The target is a type II toxin-antitoxin system ParD family antitoxin from Nitrosomonas.

Target sequence: MTKQSVNFTPPNDDWLNAKVASKEYPNKTDIINDLIRREREREEKFKILKAAIEKGLASDITDDNVLDIMQRVEKRMIENGTLPDTSRG

Starting minibinder sequence: GPIPEPFEQAVEVILTYVKENPAEVTEEAMKLFEKLLKKALKKGIMTEKEVKKAKKKVLKYIQ

A model of the two together, with the target as the first chain:
């Protein structure tokens, strides 16, 4: 069962109506499900971040230069399209 | 290949997180990352200058 009655505050309802009027979404239900889906994804990514940081804190940090590690990761992510290339030369 | 080192994995995750989220929600992520950098500083693996540079590298992707 997925049908619910909800009330929106005027500013929220105005924002939803504008999104439907712009044709980005066909109806308010699709907007709401997209917003919830995005928030669920953000929460999962934060859990992953927290776990990665906690593993790093619990492990031996390498003898390698930490900035070199960061530069290597940044370069890899730019090359695979995950990060924008912000280098100006 | 071998499983990525936990620090390398943490860097990849923080860069992805700050790129994908607005600045209002990345503050807690930066606090967690700073804890990792402070551990490196305390172990003598990084200097204060290097910690500041590492934070700057992440901050440039915040919207």
């Amino acid at each position: 069962m997925t049908k619910q009655s909800v009330n929106f505050t005027p500013p929220n309802d105005d924002w939803l109506n504008a999104k439907v009027a712009s044709k980005e979404y066909p109806n308010k239900t699709d907007i709401i499900n997209d917003l919830i889906r995005r928030e669920r994804e953000r929460e999962e990514k934060f859990k992953i971040l927290k776990a990665a940081i906690e593993k790093g804190l619990a492990s031996d940090i390498t003898d390698d230069n930490v900035l070199d590690i960061m530069q290597r990761v940044e370069k890899r992510m730019i090359e695979n399209g995950t990060l924008p290339d912000t280098s100006r030369g | 290949g071998p499983i990525p080192e936990p620090f390398e994995q943490a860097v990849e995750v923080i860069l992805t997180y700050v790129k994908e989220n607005p600045a209002e929600v990345t503050e807690e992520a930066m606090k967690l990352f700073e804890k990792l950098l402070k551990k490196a500083l305390k172990k003598g693996i990084m200097t204060e200058k290097e910690v500041k540079k590492a934070k700057k590298k992440v901050l440039k992707y915040i919207q």

All structures and outcomes here are computed predictions, and none has been tested by experiment.

## Step 1: Positions 20 and 21

What does E20->A + N21->L do to the starting binder?

Predicted affinity decreases sharply. Beforehand, binder E20 forms a salt bridge with target K45, and binder N21 grazes target R42. The mutant cannot be placed reliably on the target, so the missing charge is only a possible cause.

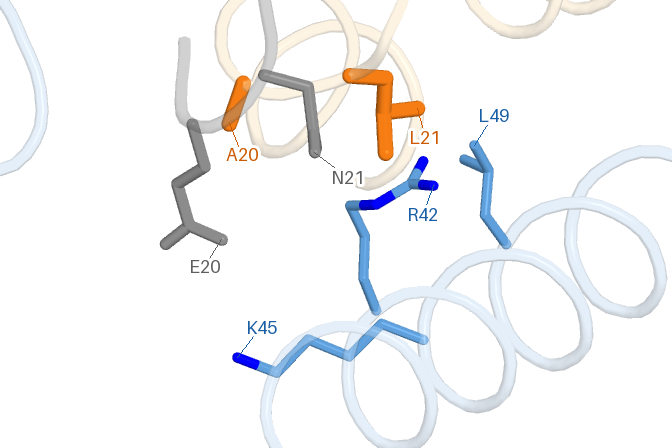
E20->A + N21->L near target R42, K45 and L49, with old side chains gray, new ones orange and target residues blue. These views use one predicted model apiece and draw its polar contacts as dashes; some don't hold up in repeat predictions, and the text doesn't count them.

## Step 2: Position 15

How does the starting binder respond to L15->Y?

Predicted affinity increases, making this the best design so far. In the binder's first helix, leucine rests against target M77 and L83. Tyrosine keeps both, reaches target V73 and E74, and hydrogen bonds to the backbone of target M70. The larger ring probably fills this patch better.

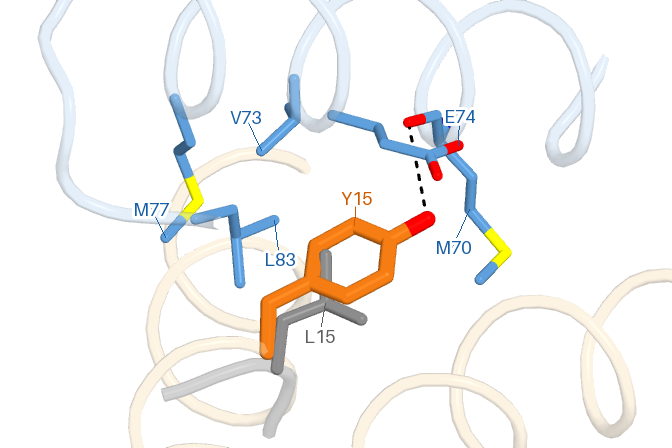
L15->Y beside target M70, V73, E74, M77 and L83.

## Step 3: Positions 21 and 61

With binder Y15 carried forward, what follows from N21->L + Y61->F?

Predicted affinity decreases. The new loop leucine meets target R42 and K45, but phenylalanine in the third helix retains only target L83, losing P84 and the hydrogen bond to E74. Binder Y15 also loses its backbone bond. Removing the hydroxyl may be costly, though neither mutation is tested alone.

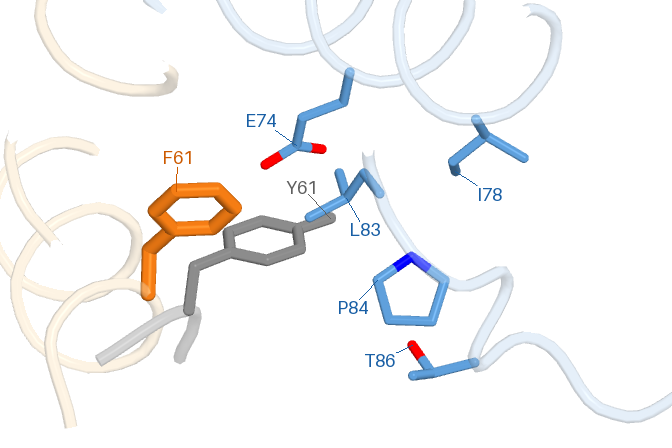
Y61->F with target E74, L83 and P84.

## Step 4: Positions 10 and 17

What happens when A10->Y + Y17->W enlarges two side chains on the first helix?

There is a large decrease in predicted affinity. Binder A10 originally sits against target A52 and I53, and binder Y17 against target K45, F46 and L49. Crowding is plausible, but the mutant has no dependable bound arrangement to inspect.

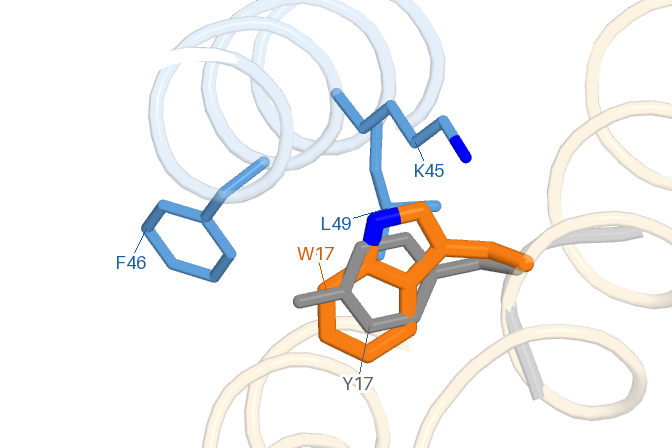
Y17->W near target K45, F46 and L49.

## Step 5: Position 17

What is the effect of Y17->K alone?

Predicted affinity decreases. Lysine keeps none of the ring's contacts with target K45, F46 and L49. The binder shifts, bringing its Q9 and V25 against target L49 and its P22 against target F46. A flexible, positive side chain seems a poor substitute on this largely nonpolar patch.

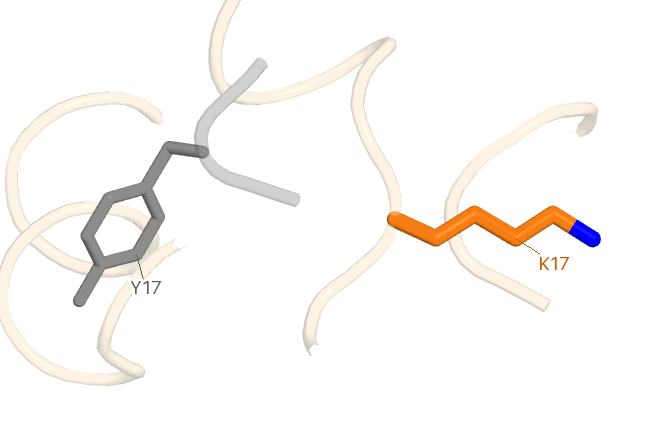
Y17->K, with the old binder laid onto the new pose.

## Step 6: Positions 15 and 46

How does Y15->V + M46->L compare with the best design so far?

Predicted affinity decreases steeply. Valine reaches only target V73, giving up M70, E74, M77 and L83, while the loop leucine touches target V66 as methionine does. The lost reach at binder position 15 is the likelier cause, in keeping with step 2.

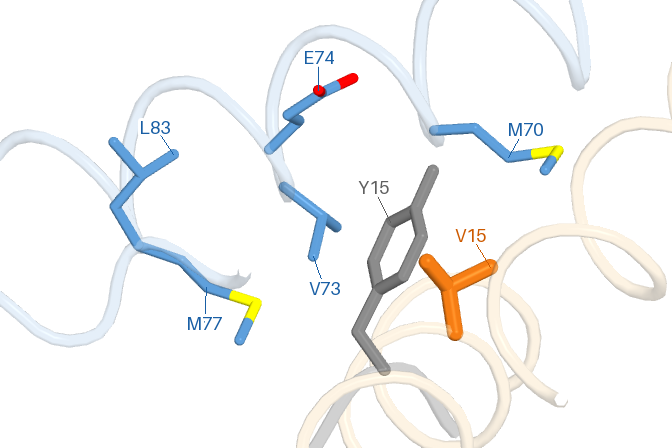
Y15->V among target M70, V73, E74, M77 and L83.

## Step 7: Positions 5 and 13

What comes of E5->S + V13->A?

Predicted affinity increases, and both mutations are kept. Binder E5, in a loop, has no stable partner, whereas serine brushes target D63. On the first helix, valine touches target I48, L49 and A52, and alanine only L49. Elsewhere, binder F7 gains target I61 and binder K35 gains target L57, although Y15 loses its backbone bond. Less bulk or less negative charge may let the binder settle better.

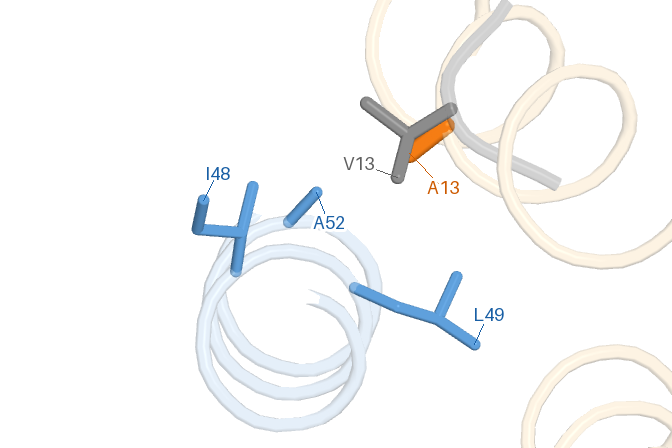
V13->A beside target I48, L49 and A52.

## Step 8: Position 36

How does this updated binder fare with L36->Y?

Its predicted affinity decreases. On the second helix, tyrosine keeps leucine's contacts with target G56 and L57 and adds I61. However, binder F7 loses that same I61, and binder E8 loses its salt bridge to target R76. The ring may gain its contact at other residues' expense.

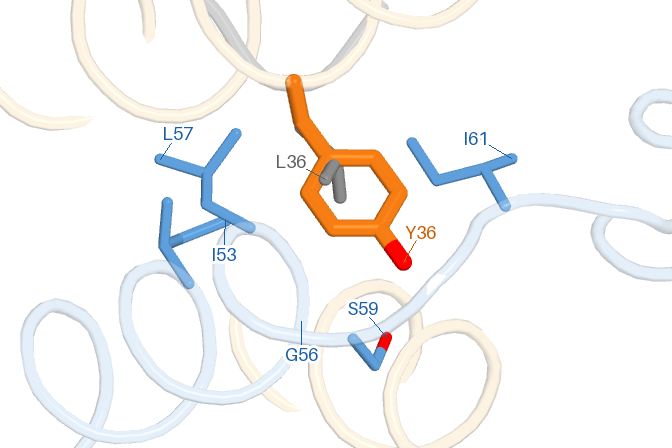
L36->Y near target G56, L57 and I61.

## Step 9: Positions 11 and 57

Where does V11->I + K57->R leave the binder?

Predicted affinity is about unchanged, and neither mutation is kept. Isoleucine adds target I69 to valine's contacts with M70 and V73. Arginine, on the third helix, preserves lysine's contact with target M70 and salt bridge to E74, and adds Q71. Both replacements appear to do much the same job as the originals.

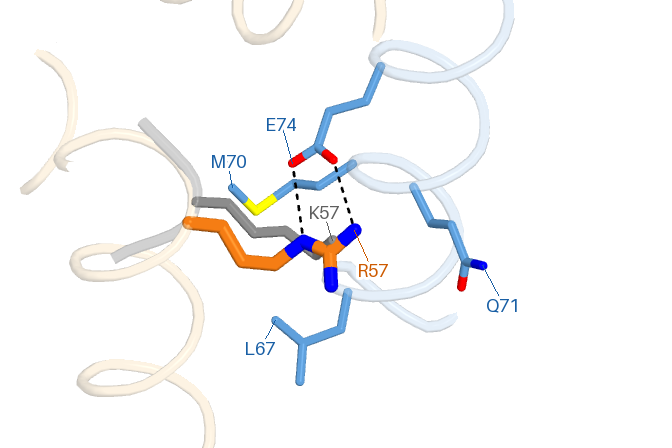
K57->R with target L67, M70, Q71 and E74.

## Step 10: Positions 8 and 14

What does E8->Q + I14->V do on the first helix?

It decreases predicted affinity. Neutral glutamine stays against target I69 but loses V73 and glutamate's salt bridges to target R72 and R76. Valine only skims target L49, where isoleucine sits firmly. Lost charge pairing and looser packing could both contribute.

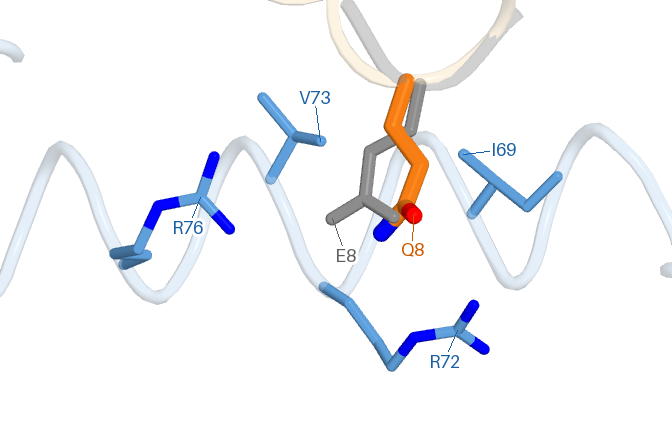
E8->Q beside target I69, R72, V73 and R76.

## Step 11: Positions 8 and 61

What is the result of E8->D + Y61->R?

Predicted affinity decreases. The shorter aspartate pairs with target R72 but no longer R76. Arginine replaces tyrosine's hydrogen bond to target E74 with a salt bridge and bonds to the backbone of target P84, while binder K60 loses its own bridge to E74. Either lost pairing might matter.

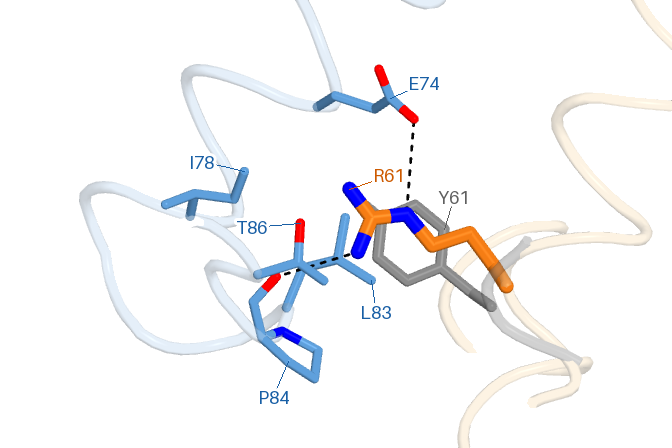
Y61->R near target E74, L83 and P84.

## Step 12: Position 58

How does V58->M affect the binder?

Predicted affinity holds roughly steady, so valine stays. Methionine extends from the third helix onto target M70, which valine scarcely reaches, but binder V11 loses target M70 and V73. The gains and losses may cancel.

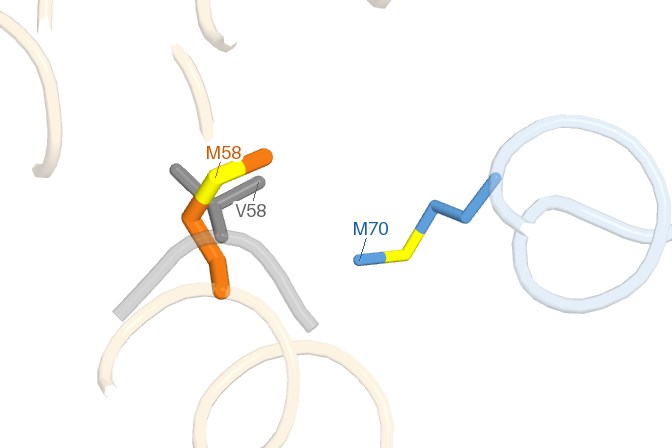
V58->M next to target M70.

## Step 13: Positions 6 and 10

What happens with P6->F + A10->W?

Predicted affinity decreases greatly. Phenylalanine keeps proline's contact with target K55 but trades S59 for G56. Tryptophan meets target A52 instead of I53, and binder L36 and K39 lose target G56 and I61, respectively. Together with step 4, this suggests little room at binder position 10, though both tests include another mutation.

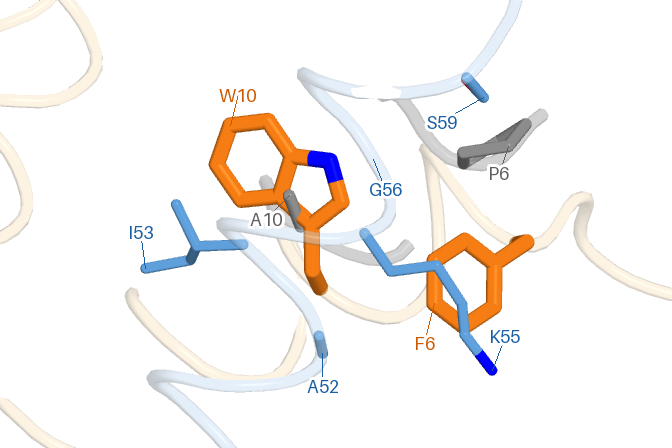
P6->F + A10->W with target A52, I53, K55, G56 and S59.

## Step 14: Position 17 again

What does a negative charge, Y17->E, do here?

Predicted affinity decreases sharply. Glutamate finds no lasting partner, even with target K45 nearby, and the packing against K45, F46 and L49 disappears. Since side chains of either charge lose these contacts, the ring's broad surface is probably what counts.

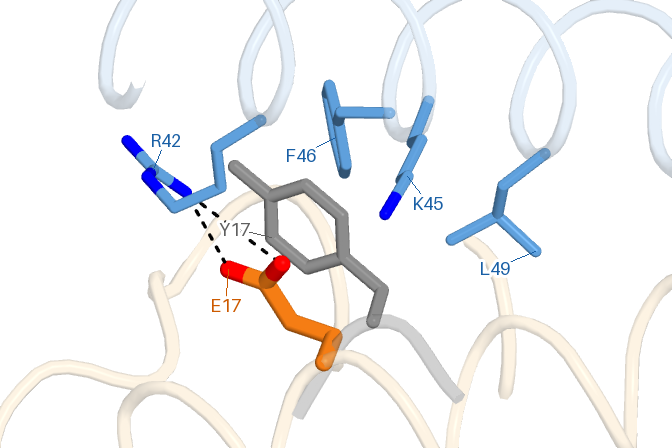
Y17->E near target R42, K45, F46 and L49.

## Step 15: Positions 11 and 32

How does V11->L + L32->Y turn out?

Predicted affinity decreases. Leucine at binder position 11 keeps target M70 but swaps V73 for I69. Tyrosine on the second helix retains the contacts with target F46, K50 and I53 and adds a hydrogen bond to K50. These contacts do not clearly explain the decrease.

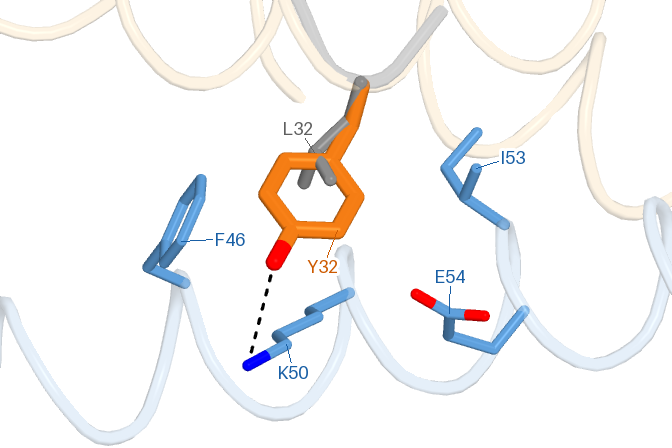
L32->Y beside target F46, K50, I53 and E54.

## Step 16: Positions 22 and 43

What follows from P22->V + K43->T?

The pair decreases predicted affinity. Threonine on the second helix touches target I61 in place of lysine's salt bridge to target D60. Valine loses proline's faint contact with target R42. The missing bridge or a more flexible binder loop could be responsible.

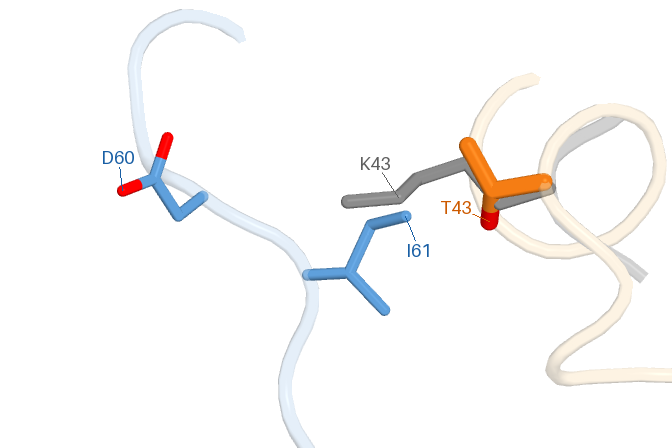
K43->T with target D60 and I61.

## Step 17: Positions 19 and 61

What does K19->I + Y61->R do to the best design so far?

Predicted affinity increases, and both mutations are kept. Isoleucine on the first helix holds lysine's contact with target L83 and adds M77, a good chemical match for a nonpolar side chain. Arginine forms a salt bridge with target E74 and keeps L83. Because Y61->R also appears in step 11, the different outcomes probably reflect its partner mutation, and its own effect remains unknown.

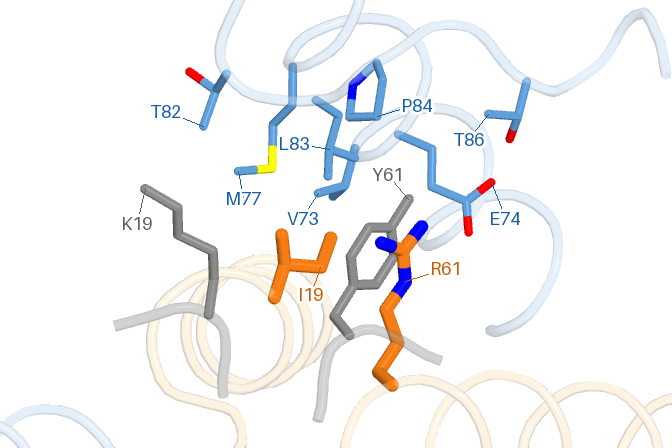
K19->I + Y61->R near target E74, M77, L83 and P84.

## What the predictions favor

The best design overall carries E5->S + V13->A + L15->Y + K19->I + Y61->R. Its interface is confidently modelled, and its predicted affinity is far higher than the starting binder's.

Final sequence: GPIPSPFEQAVEAIYTYVIENPAEVTEEAMKLFEKLLKKALKKGIMTEKEVKKAKKKVLKRIQ

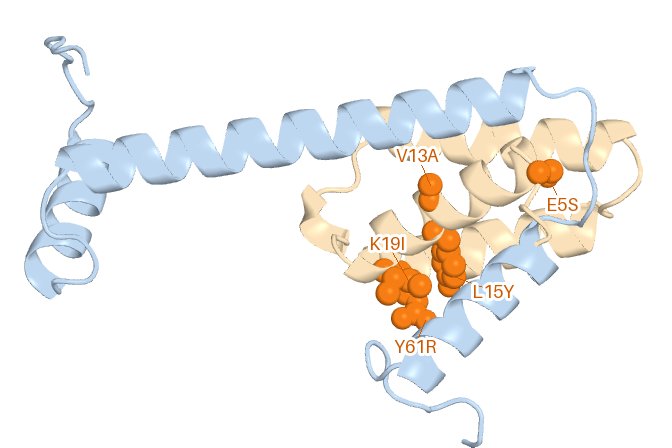
The final complex, with the target pale blue, the binder pale orange and side chains that differ from the start as orange spheres.

The predictions favor a binder that covers the target's nonpolar helical surfaces. The clearest evidence is for tyrosine at binder position 15, against target M70, V73 and E74, and at position 17, against target K45 and L49. Leucine is preferred to tyrosine at binder position 36, beside target L57. Binder F7, V11, I14 and L32 supply further nonpolar packing.

Paired mutations suggest, less firmly, small residues at binder positions 10 and 13, a nonpolar one at 19, and glutamate at 8 facing target R72. Target E74 appears to suit a positive side chain at binder position 57 and a hydrogen bond donor or positive charge at 61.

The predictions disfavor a charge at binder position 17 and, with less certainty, a short side chain at 15, large rings at 6 and 10, and removal of the charges at 8, 20 or 43. Added bulk that gains one contact while displacing others brings no predicted benefit at positions 36 and 58.